A nanobody against a Lichtheimia thioesterase domain-containing protein

The surface that the nanobody covered on this target, a thioesterase domain-containing protein from Lichtheimia, ran from loops near the N-terminus across short helical stretches to several strands. It offered a mix of hydrophobic, polar and charged side chains. All structures and binding outcomes here were computed, and none was measured.

Target sequence: MNHNTGNIPFFANSQGSMNPSCGIVGMQILPDVAIKYPQLKDRIQRMNTYEQTHGPFWDGGILSNLTLIDAMPNKVVWEFRIEKRHCNHMGKMHGGCMVTVLDIASSFALLTYTGRSHWKSLGVSTDINANYMRGMNAGQTARFECRVQRCGKNMANLYTEVLDEGGRVCYAGSHTKFSTDPKL

Starting nanobody: EVQLQASGGGFVQPGGSLRLSCAASGATSSNYIMGWFRQAPGKEREFVSAIYVSAFSRHYYADSVKGRFTISRDNSKNTVYLQMNSLRAEDTATYYCAWRRISVTSTDFQYWGQGTQVTVSS

Here is the predicted structure of the unmutated complex.
């Protein structure tokens, strides 16, 4: 009956009357990506639930504009909708906002890593380096293409390019993470 | 609230073409999914096609329509189109436009149009 990207229908034939949600919105994920990589959906749900029950946290208003739109081995792709509240007084996305998005968005690439090391958590950041090549404005949508360069037992190196709607690279950054998994 | 107006249905010979339109009004979200479902008499409603409406669009098709149907959007309007080519008798159905917000917790389409009839007969 329902045919999409596999055996599990993600555009179900349902006719529910849904009440509008109360506006508590976190990170989102496209249905086909959530089916293909359920660990990405599960992590997003846990983080969203934690924000809803124990927040607000400092980055909640930033992360609520992230949608995971694609995933493949060693790579995730997010889009980030830039609003005025994310911008500096010159109308450009604040550099700190860009780094905040890069921090979380790139960390999710670890959940698509295909090598031998398997982290249970996303770890903690030890280094982030960012290059700001072109500013982006409110109303634009940025595409964060995040990949795993390497992932060992204790350390992971991630790389992100951030593109505008025309495909120009506007920002880029490297991100080094350290595993906080218990030694077992 | 989102209101959907579907149009473009009609009678067509096998092998013919039709173009369905779905205009959305009242939508304030910058990204969402719009789609087409169909229901033939005596059958359950089934997925046909969907589009993720965002700066970085993504298109979805049921296997039965891949290569024959194309979903698209008008960038200047909240309107989605379904170009249906090489129509067959089994494509005869009422076609429903649907809209949903992106959600981690739900796969349901929240708003539905009234439908438009497509009849493929010689």
């Amino acid at each position: 009956m329902n045919h999409n990207t596999g055996n599990i229908p993600f555009f179900a034939n349902s006719q529910g009357s849904m009440n509008p949600s109360c506006g508590i919105v976190g990170m989102q994920i496209l249905p086909d990506v959530a089916i293909k990589y359920p660990q990405l959906k599960d992590r997003i749900q846990r983080m969203n639930t934690y924000e809803q029950t124990h927040g607000p946290f400092w980055d909640g208003g930033i992360l609520s504009n992230l949608t995971l739109i694609d995933a493949m081995p060693n790579k995730v792709v997010w889009e980030f909708r830039i609003e005025k509240r994310h911008c500096n007084h010159m109308g450009k996305m604040h550099g700190g906002c860009m780094v905040t998005v890069l921090d979380i968005a790139s960390s999710f690439a670890l959940l698509t890593y295909t090598g031998r090391s398997h982290w249970k958590s996303l770890g903690v950041s030890t280094d982030i380096n960012a290059n700001y090549m072109r500013g982006m404005n409110a109303g634009q949508t940025a595409r964060f293409e995040c990949r795993v360069q390497r992932c060992g037992k204790n350390m992971a190196n991630l790389y992100t390019e951030v593109l505008d709607e025309g495909g120009r690279v506007c920002y880029a950054g490297s991100h080094t993470k350290f595993s906080t998994d218990p030694k077992l | 609230e989102v209101q959907l107006q579907a149009s473009g249905g009609g009678f067509v010979q096998p092998g013919g073409s039709l173009r369905l339109s779905c205009a959305a009004s009242g939508a304030t979200s910058s990204n969402y999914i719009m789609g087409w479902f169909r229901q033939a008499p005596g059958k359950e409603r089934e997925f046909v096609s969907a589009i993720y409406v965002s700066a970085f669009s993504r298109h979805y098709y049921a296997d039965s329509v891949k290569g024959r149907f194309t979903i698209s959007r008008d960038n200047s309007k909240n309107t989605v189109y379904l170009q249906m080519n090489s129509l067959r008798a089994e494509d005869t159905a009422t076609y429903y436009c649907a809209w949903r917000r992106i959600s981690v917790t739900s796969t349901d389409f929240q708003y539905w149009g009234q439908g438009t009839q497509v009849t493929v007969s010689s």

Residues are numbered sequentially along each chain, without an antibody numbering scheme. Each candidate carried one nanobody edit and was compared with the incumbent, the best design up to that point.

1. Basically, F109Y pushed predicted binding downward. In CDR3, phenylalanine had packed against target F11, whereas tyrosine only grazed target G16. The pose shifted, and binder V104 lost its contact with target I29. The added hydroxyl may have been hard to accommodate in a nonpolar contact.

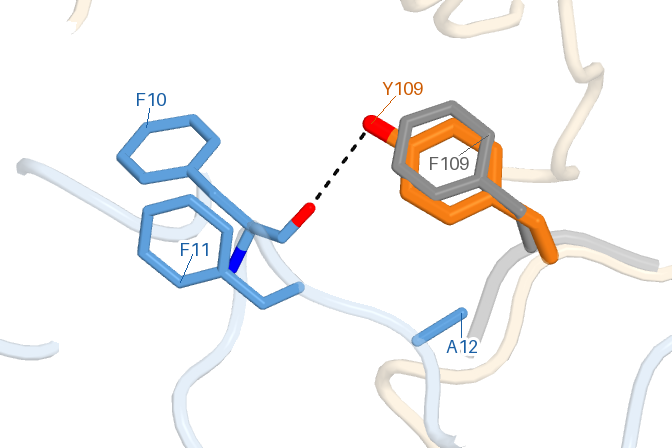
F109Y is shown near target F10, F11 and A12, with the old side chain gray, the new one orange and target residues blue. Throughout, dashed lines are the polar contacts of just the one model drawn; the description keeps to bonds found in a majority of the models.

2. Benchmarked against the incumbent, T107V ranked about equally for predicted binding and was not kept. This CDR3 threonine had only brushed target F10 and A12, and valine brushed F10 alone. Trading a hydroxyl for a methyl probably mattered little with so little contact.

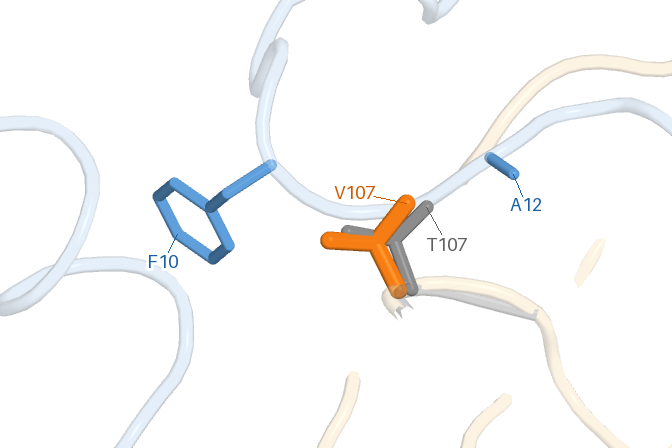
T107V is shown beside target F10 and A12.

3. For Y52L, the direction of predicted binding was sharply downward. The CDR2 tyrosine had packed against target L30, I69 and E79 and hydrogen-bonded to E79. With leucine, the complex could not be modelled reliably. Leucine lacks both the ring and the hydroxyl, so either loss could have contributed.

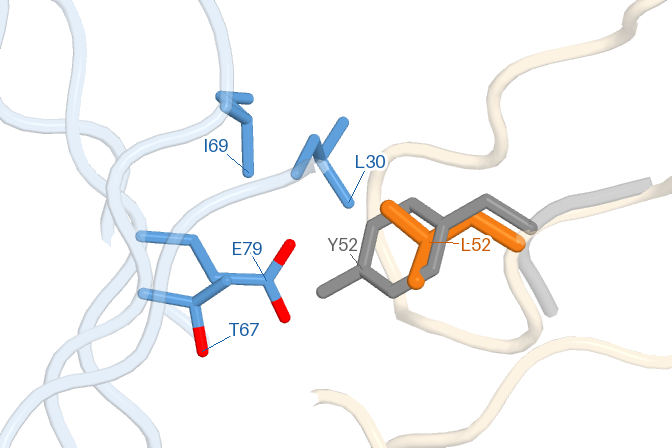
Y52L is shown with target L30, T67, I69 and E79.

4. The computed binding call for A55N was a loss. Alanine in CDR2 had rested against target T141 and E165. Asparagine gave up T141 but hydrogen-bonded to E165, and binder F109 gained a backbone hydrogen bond with target G16. These contacts did not readily explain the decline.

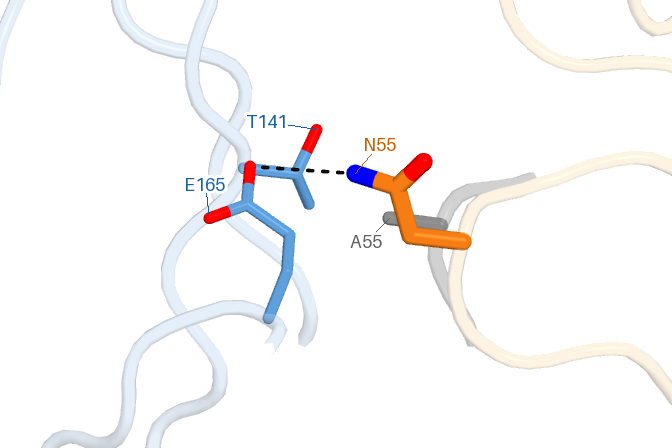
A55N is shown next to target T141 and E165.

5. I102A drove predicted binding far downward. The CDR3 isoleucine had lain against target Q28 and L30, and the alanine candidate yielded no trustworthy pose. A lone methyl group was probably too short to cover that patch.

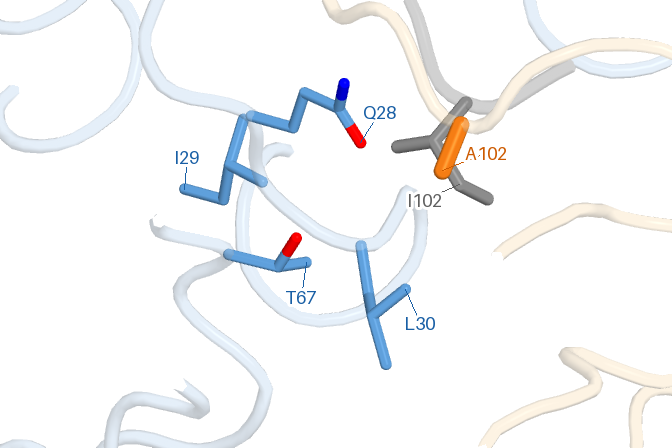
I102A is shown with target Q28, I29, L30 and T67.

6. Against the incumbent, Y52V ranked lower for predicted binding. Valine retained the CDR2 contact with target L30 but lost tyrosine's contacts with I69 and E79, including the hydrogen bond. The pose moved, and binder V104 stopped packing against target Q28. As with leucine, an aliphatic side chain seemed unable to serve both the hydrophobic and acidic neighbours.

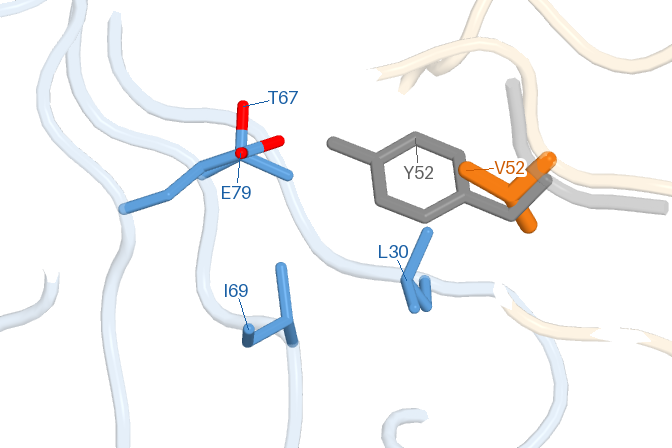
Y52V is shown among target L30, T67, I69 and E79.

7. For V104G, modelled binding headed steeply downward. This CDR3 valine had packed against target Q28, I29, I44 and Q45, with its backbone hydrogen-bonded to Q28. Glycine made only a backbone hydrogen bond with I29, while in the shifted pose binder T105 settled against target I29 and K41. Removing the side chain may have both cost contact and loosened the loop.

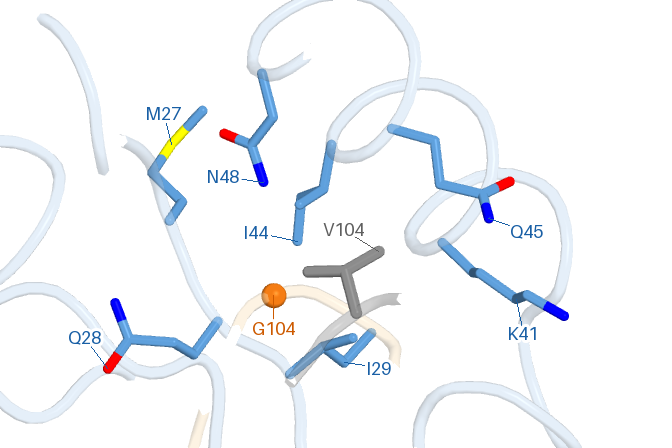
V104G is shown with target residues including Q28, I29, I44 and Q45.

8. The predicted binding call for R58G was a large loss. In CDR2, arginine had formed salt bridges with target D32 and D70 and a hydrogen bond to the backbone of I69. No dependable pose emerged for glycine. Arginine's long reach and positive charge appeared well matched to this acidic pair.

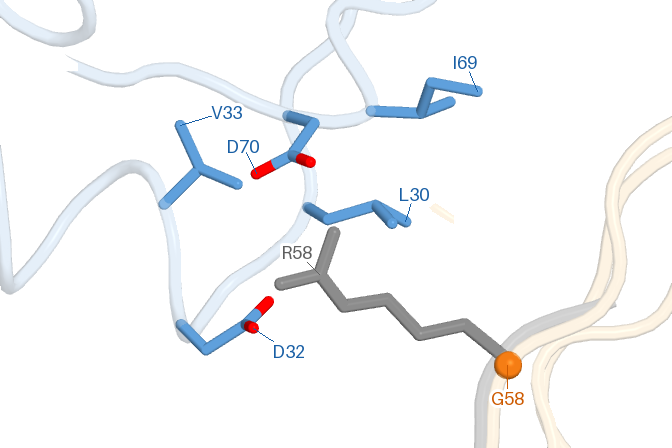
The R58G candidate is laid onto the earlier design's pose, near target D32, I69 and D70.

9. Basically, R100M pushed predicted binding upward, and this candidate became the incumbent. The CDR3 arginine had made only glancing contact with target F10 and P31, whereas methionine packed against F11 and P31. A flexible, uncharged side chain plausibly suited these nonpolar rings better than a charged one.

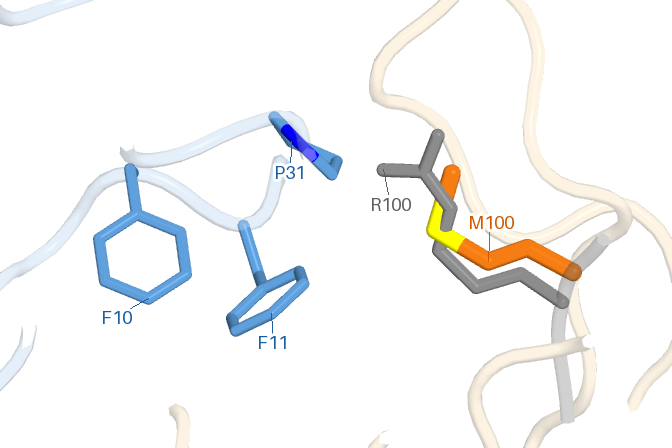
R100M is shown beside target F10, F11 and P31.

10. Benchmarked against the incumbent, N31R ranked higher for predicted binding and was carried forward with R100M. By then, the CDR1 asparagine only skimmed target T67, E79 and R81. Arginine packed against target Q28 and T67 and hydrogen-bonded to T67 and the backbones of S64 and L66. Its reach and multiple hydrogen-bond donors apparently outweighed the loss of binder A55's contact with target T141 and binder F56's contacts with target E79.

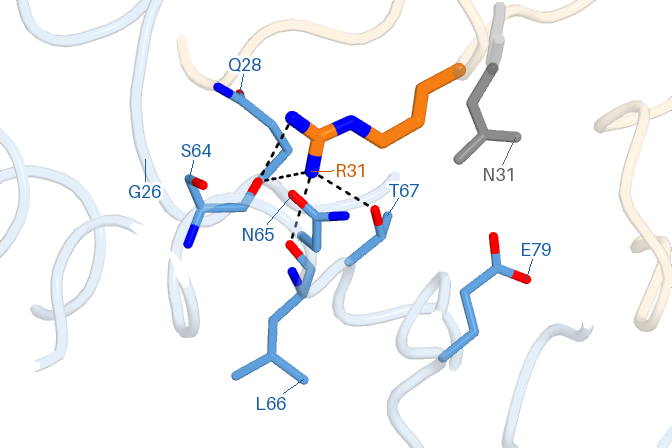
N31R is shown with target residues including Q28, S64, L66 and T67.

11. For V104S, predicted binding stayed about level, so valine remained. Serine gave up the CDR3 packing against target Q28, I44 and Q45, moved its backbone hydrogen bond from Q28 to Q45, and hydrogen-bonded to N48. Binder R31 also rearranged, leaving target Q28, S64 and L66 for a salt bridge with E79, close to the like-charged R81. Polar contacts may have compensated for lost packing, something glycine had no side chain to offer.

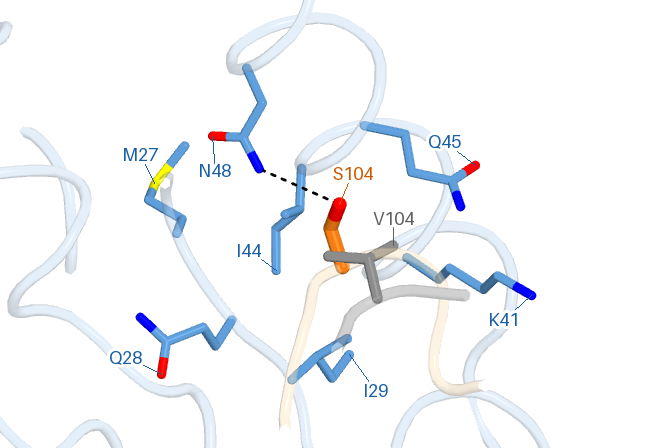
V104S is shown with target residues including Q28, I44, Q45 and N48.

12. The computed binding call for F109L was a loss. The CDR3 contact with target F11 disappeared, the pose shifted, and leucine merely brushed target M18, N19 and P20. Together with the tyrosine result, this suggested that the site preferred phenylalanine's flat, wholly nonpolar ring.

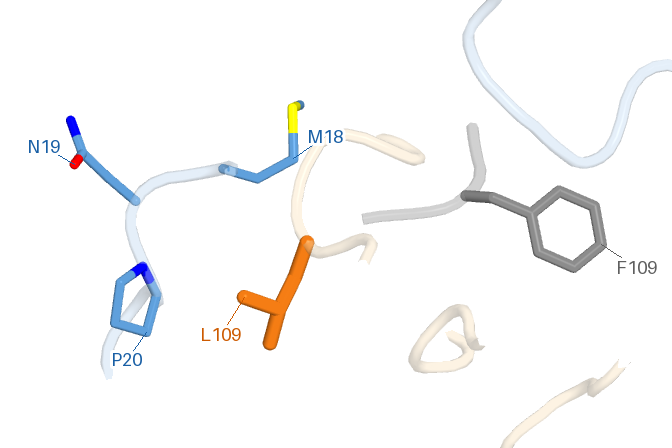
F109L is shown near target M18, N19 and P20, with the old binder laid onto the new pose.

13. I102L pushed predicted binding upward and joined R100M and N31R in the incumbent. Isoleucine at this CDR3 position had by then packed only against target L30, while leucine reached Q28, L30 and P31. Binder T107 gained a backbone hydrogen bond with target A12, although binder R31 lost its packing against target T67. Leucine kept the bulk that alanine had lacked, and its different branching probably fitted the patch better.

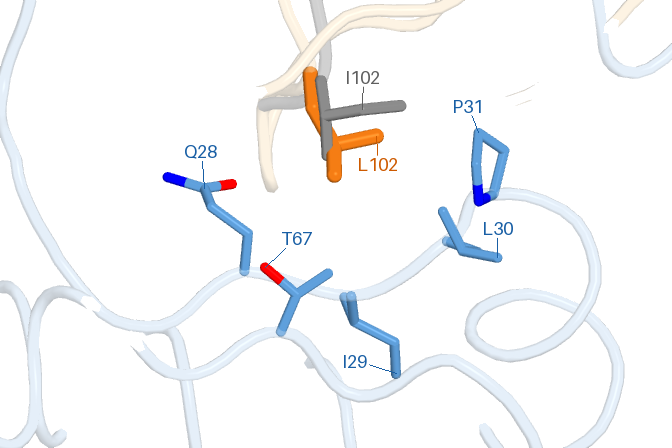
I102L is shown with target Q28, I29, L30, P31 and T67.

14. Set against the incumbent, S30R ranked about equally for predicted binding and was dropped. The CDR1 serine had hydrogen-bonded to target R81. Arginine packed against R81 instead, bringing two positive charges together, so added contact may have been offset by repulsion and the lost bond.

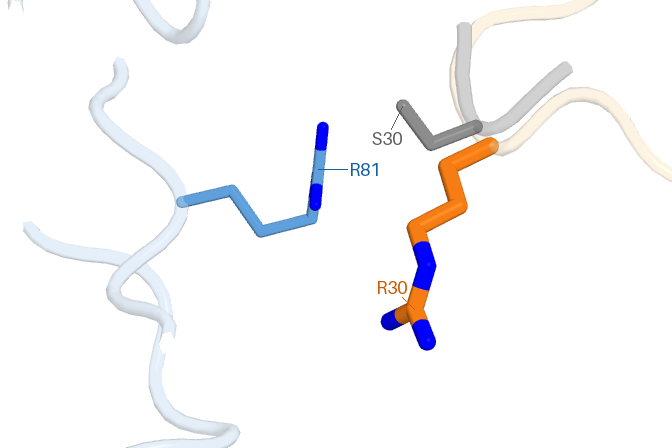
S30R is shown next to target R81.

15. For T105V, modelled binding moved in no clear direction, and threonine stayed. This CDR3 residue had lightly touched target Q45, and valine lightly touched C22 and Q45. Such a marginal position probably offered little surface for a more hydrophobic side chain to bury.

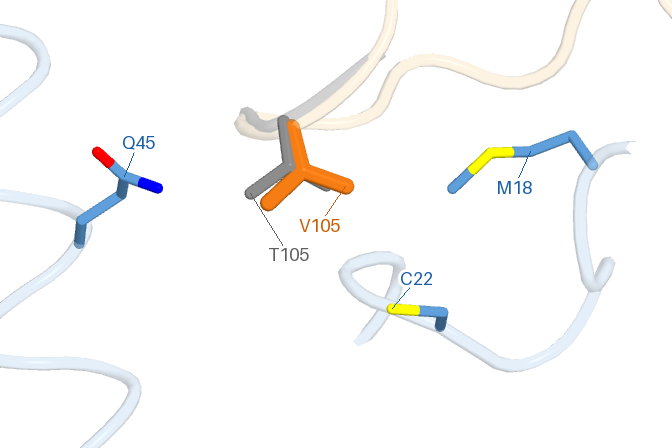
T105V is shown near target M18, C22 and Q45.

16. The predicted binding call for Y52I was a large loss. The CDR2 tyrosine had still packed against target L30 and E79 and hydrogen-bonded to E79, but the isoleucine candidate could not be placed reliably. Every aliphatic replacement had fallen short, consistent with a need for tyrosine's ring, its hydroxyl or both. The contacts did not reveal why valine had cost less.

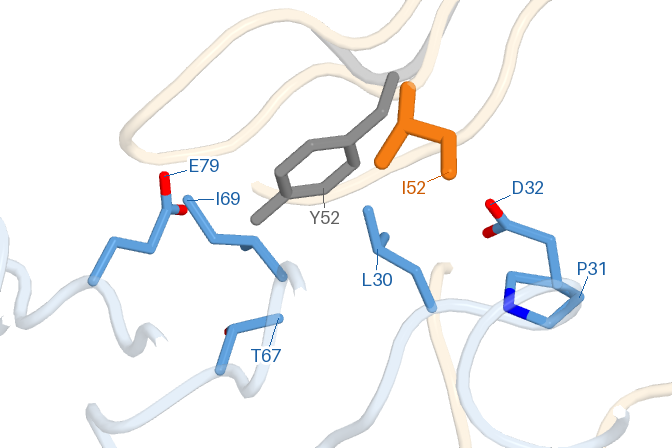
The Y52I candidate is laid onto the earlier design's pose, near target L30, I69 and E79.

17. Basically, S54R pushed predicted binding downward. The CDR2 serine had hydrogen-bonded to target E79. Arginine formed a salt bridge with E79 and packed against E79 and R81, while binder A55 regained target T141. The added contacts did not account for the decline, though crowding near the positive R81 was one possible cause.

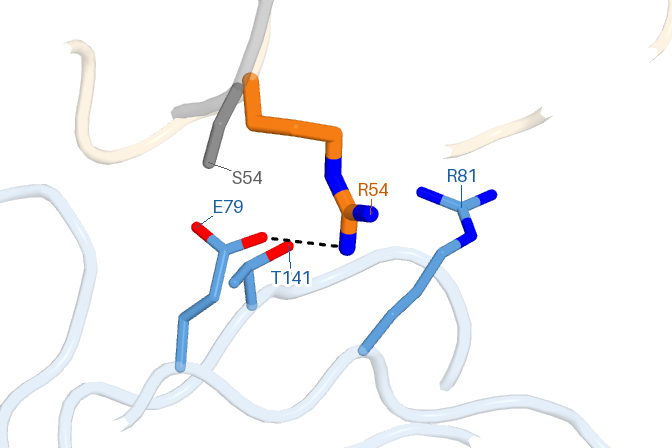
S54R is shown with target E79, R81 and T141.

The best design was candidate 13, carrying N31R, R100M and I102L. It ranked far above the start for predicted binding, and its interface was modelled with confidence.

Final nanobody: EVQLQASGGGFVQPGGSLRLSCAASGATSSRYIMGWFRQAPGKEREFVSAIYVSAFSRHYYADSVKGRFTISRDNSKNTVYLQMNSLRAEDTATYYCAWMRLSVTSTDFQYWGQGTQVTVSS

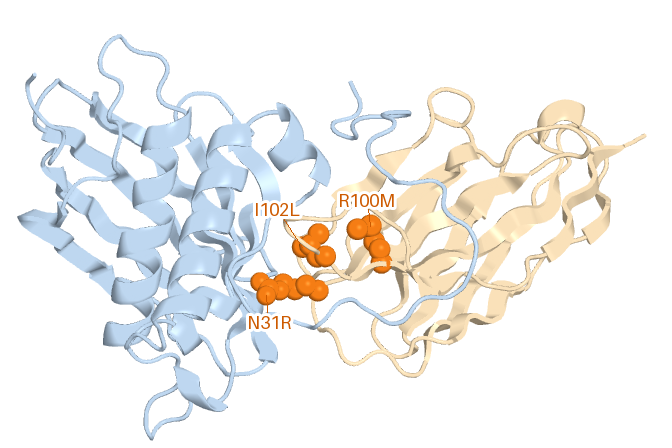
The whole final complex is shown with the target pale blue, the binder pale orange and the side chains that differ from the start as orange spheres.

The predictions favored nonpolar cover over target F11, L30 and P31, with methionine at binder position 100, leucine at 102 and phenylalanine at 109. Binder I33, F47, A50 and Y60 also packed against target F11, but were never varied. Around that patch, the models favored tyrosine at binder 52 to span target L30 and E79, arginine at 58 for target D32 and D70, and arginine at 31 to reach the target backbone at S64 and L66. The small binder residues S54 and A55 fared better than the larger ones tried, and position 104 accepted valine or serine.

The predictions argued against aliphatic replacements for binder Y52, against tyrosine or leucine at 109, and against cutting 58 or 104 to glycine or 102 to alanine. Valine at the lightly engaged binder positions 105 and 107, and arginine at 30 or 54 beside target R81, brought no computed gain.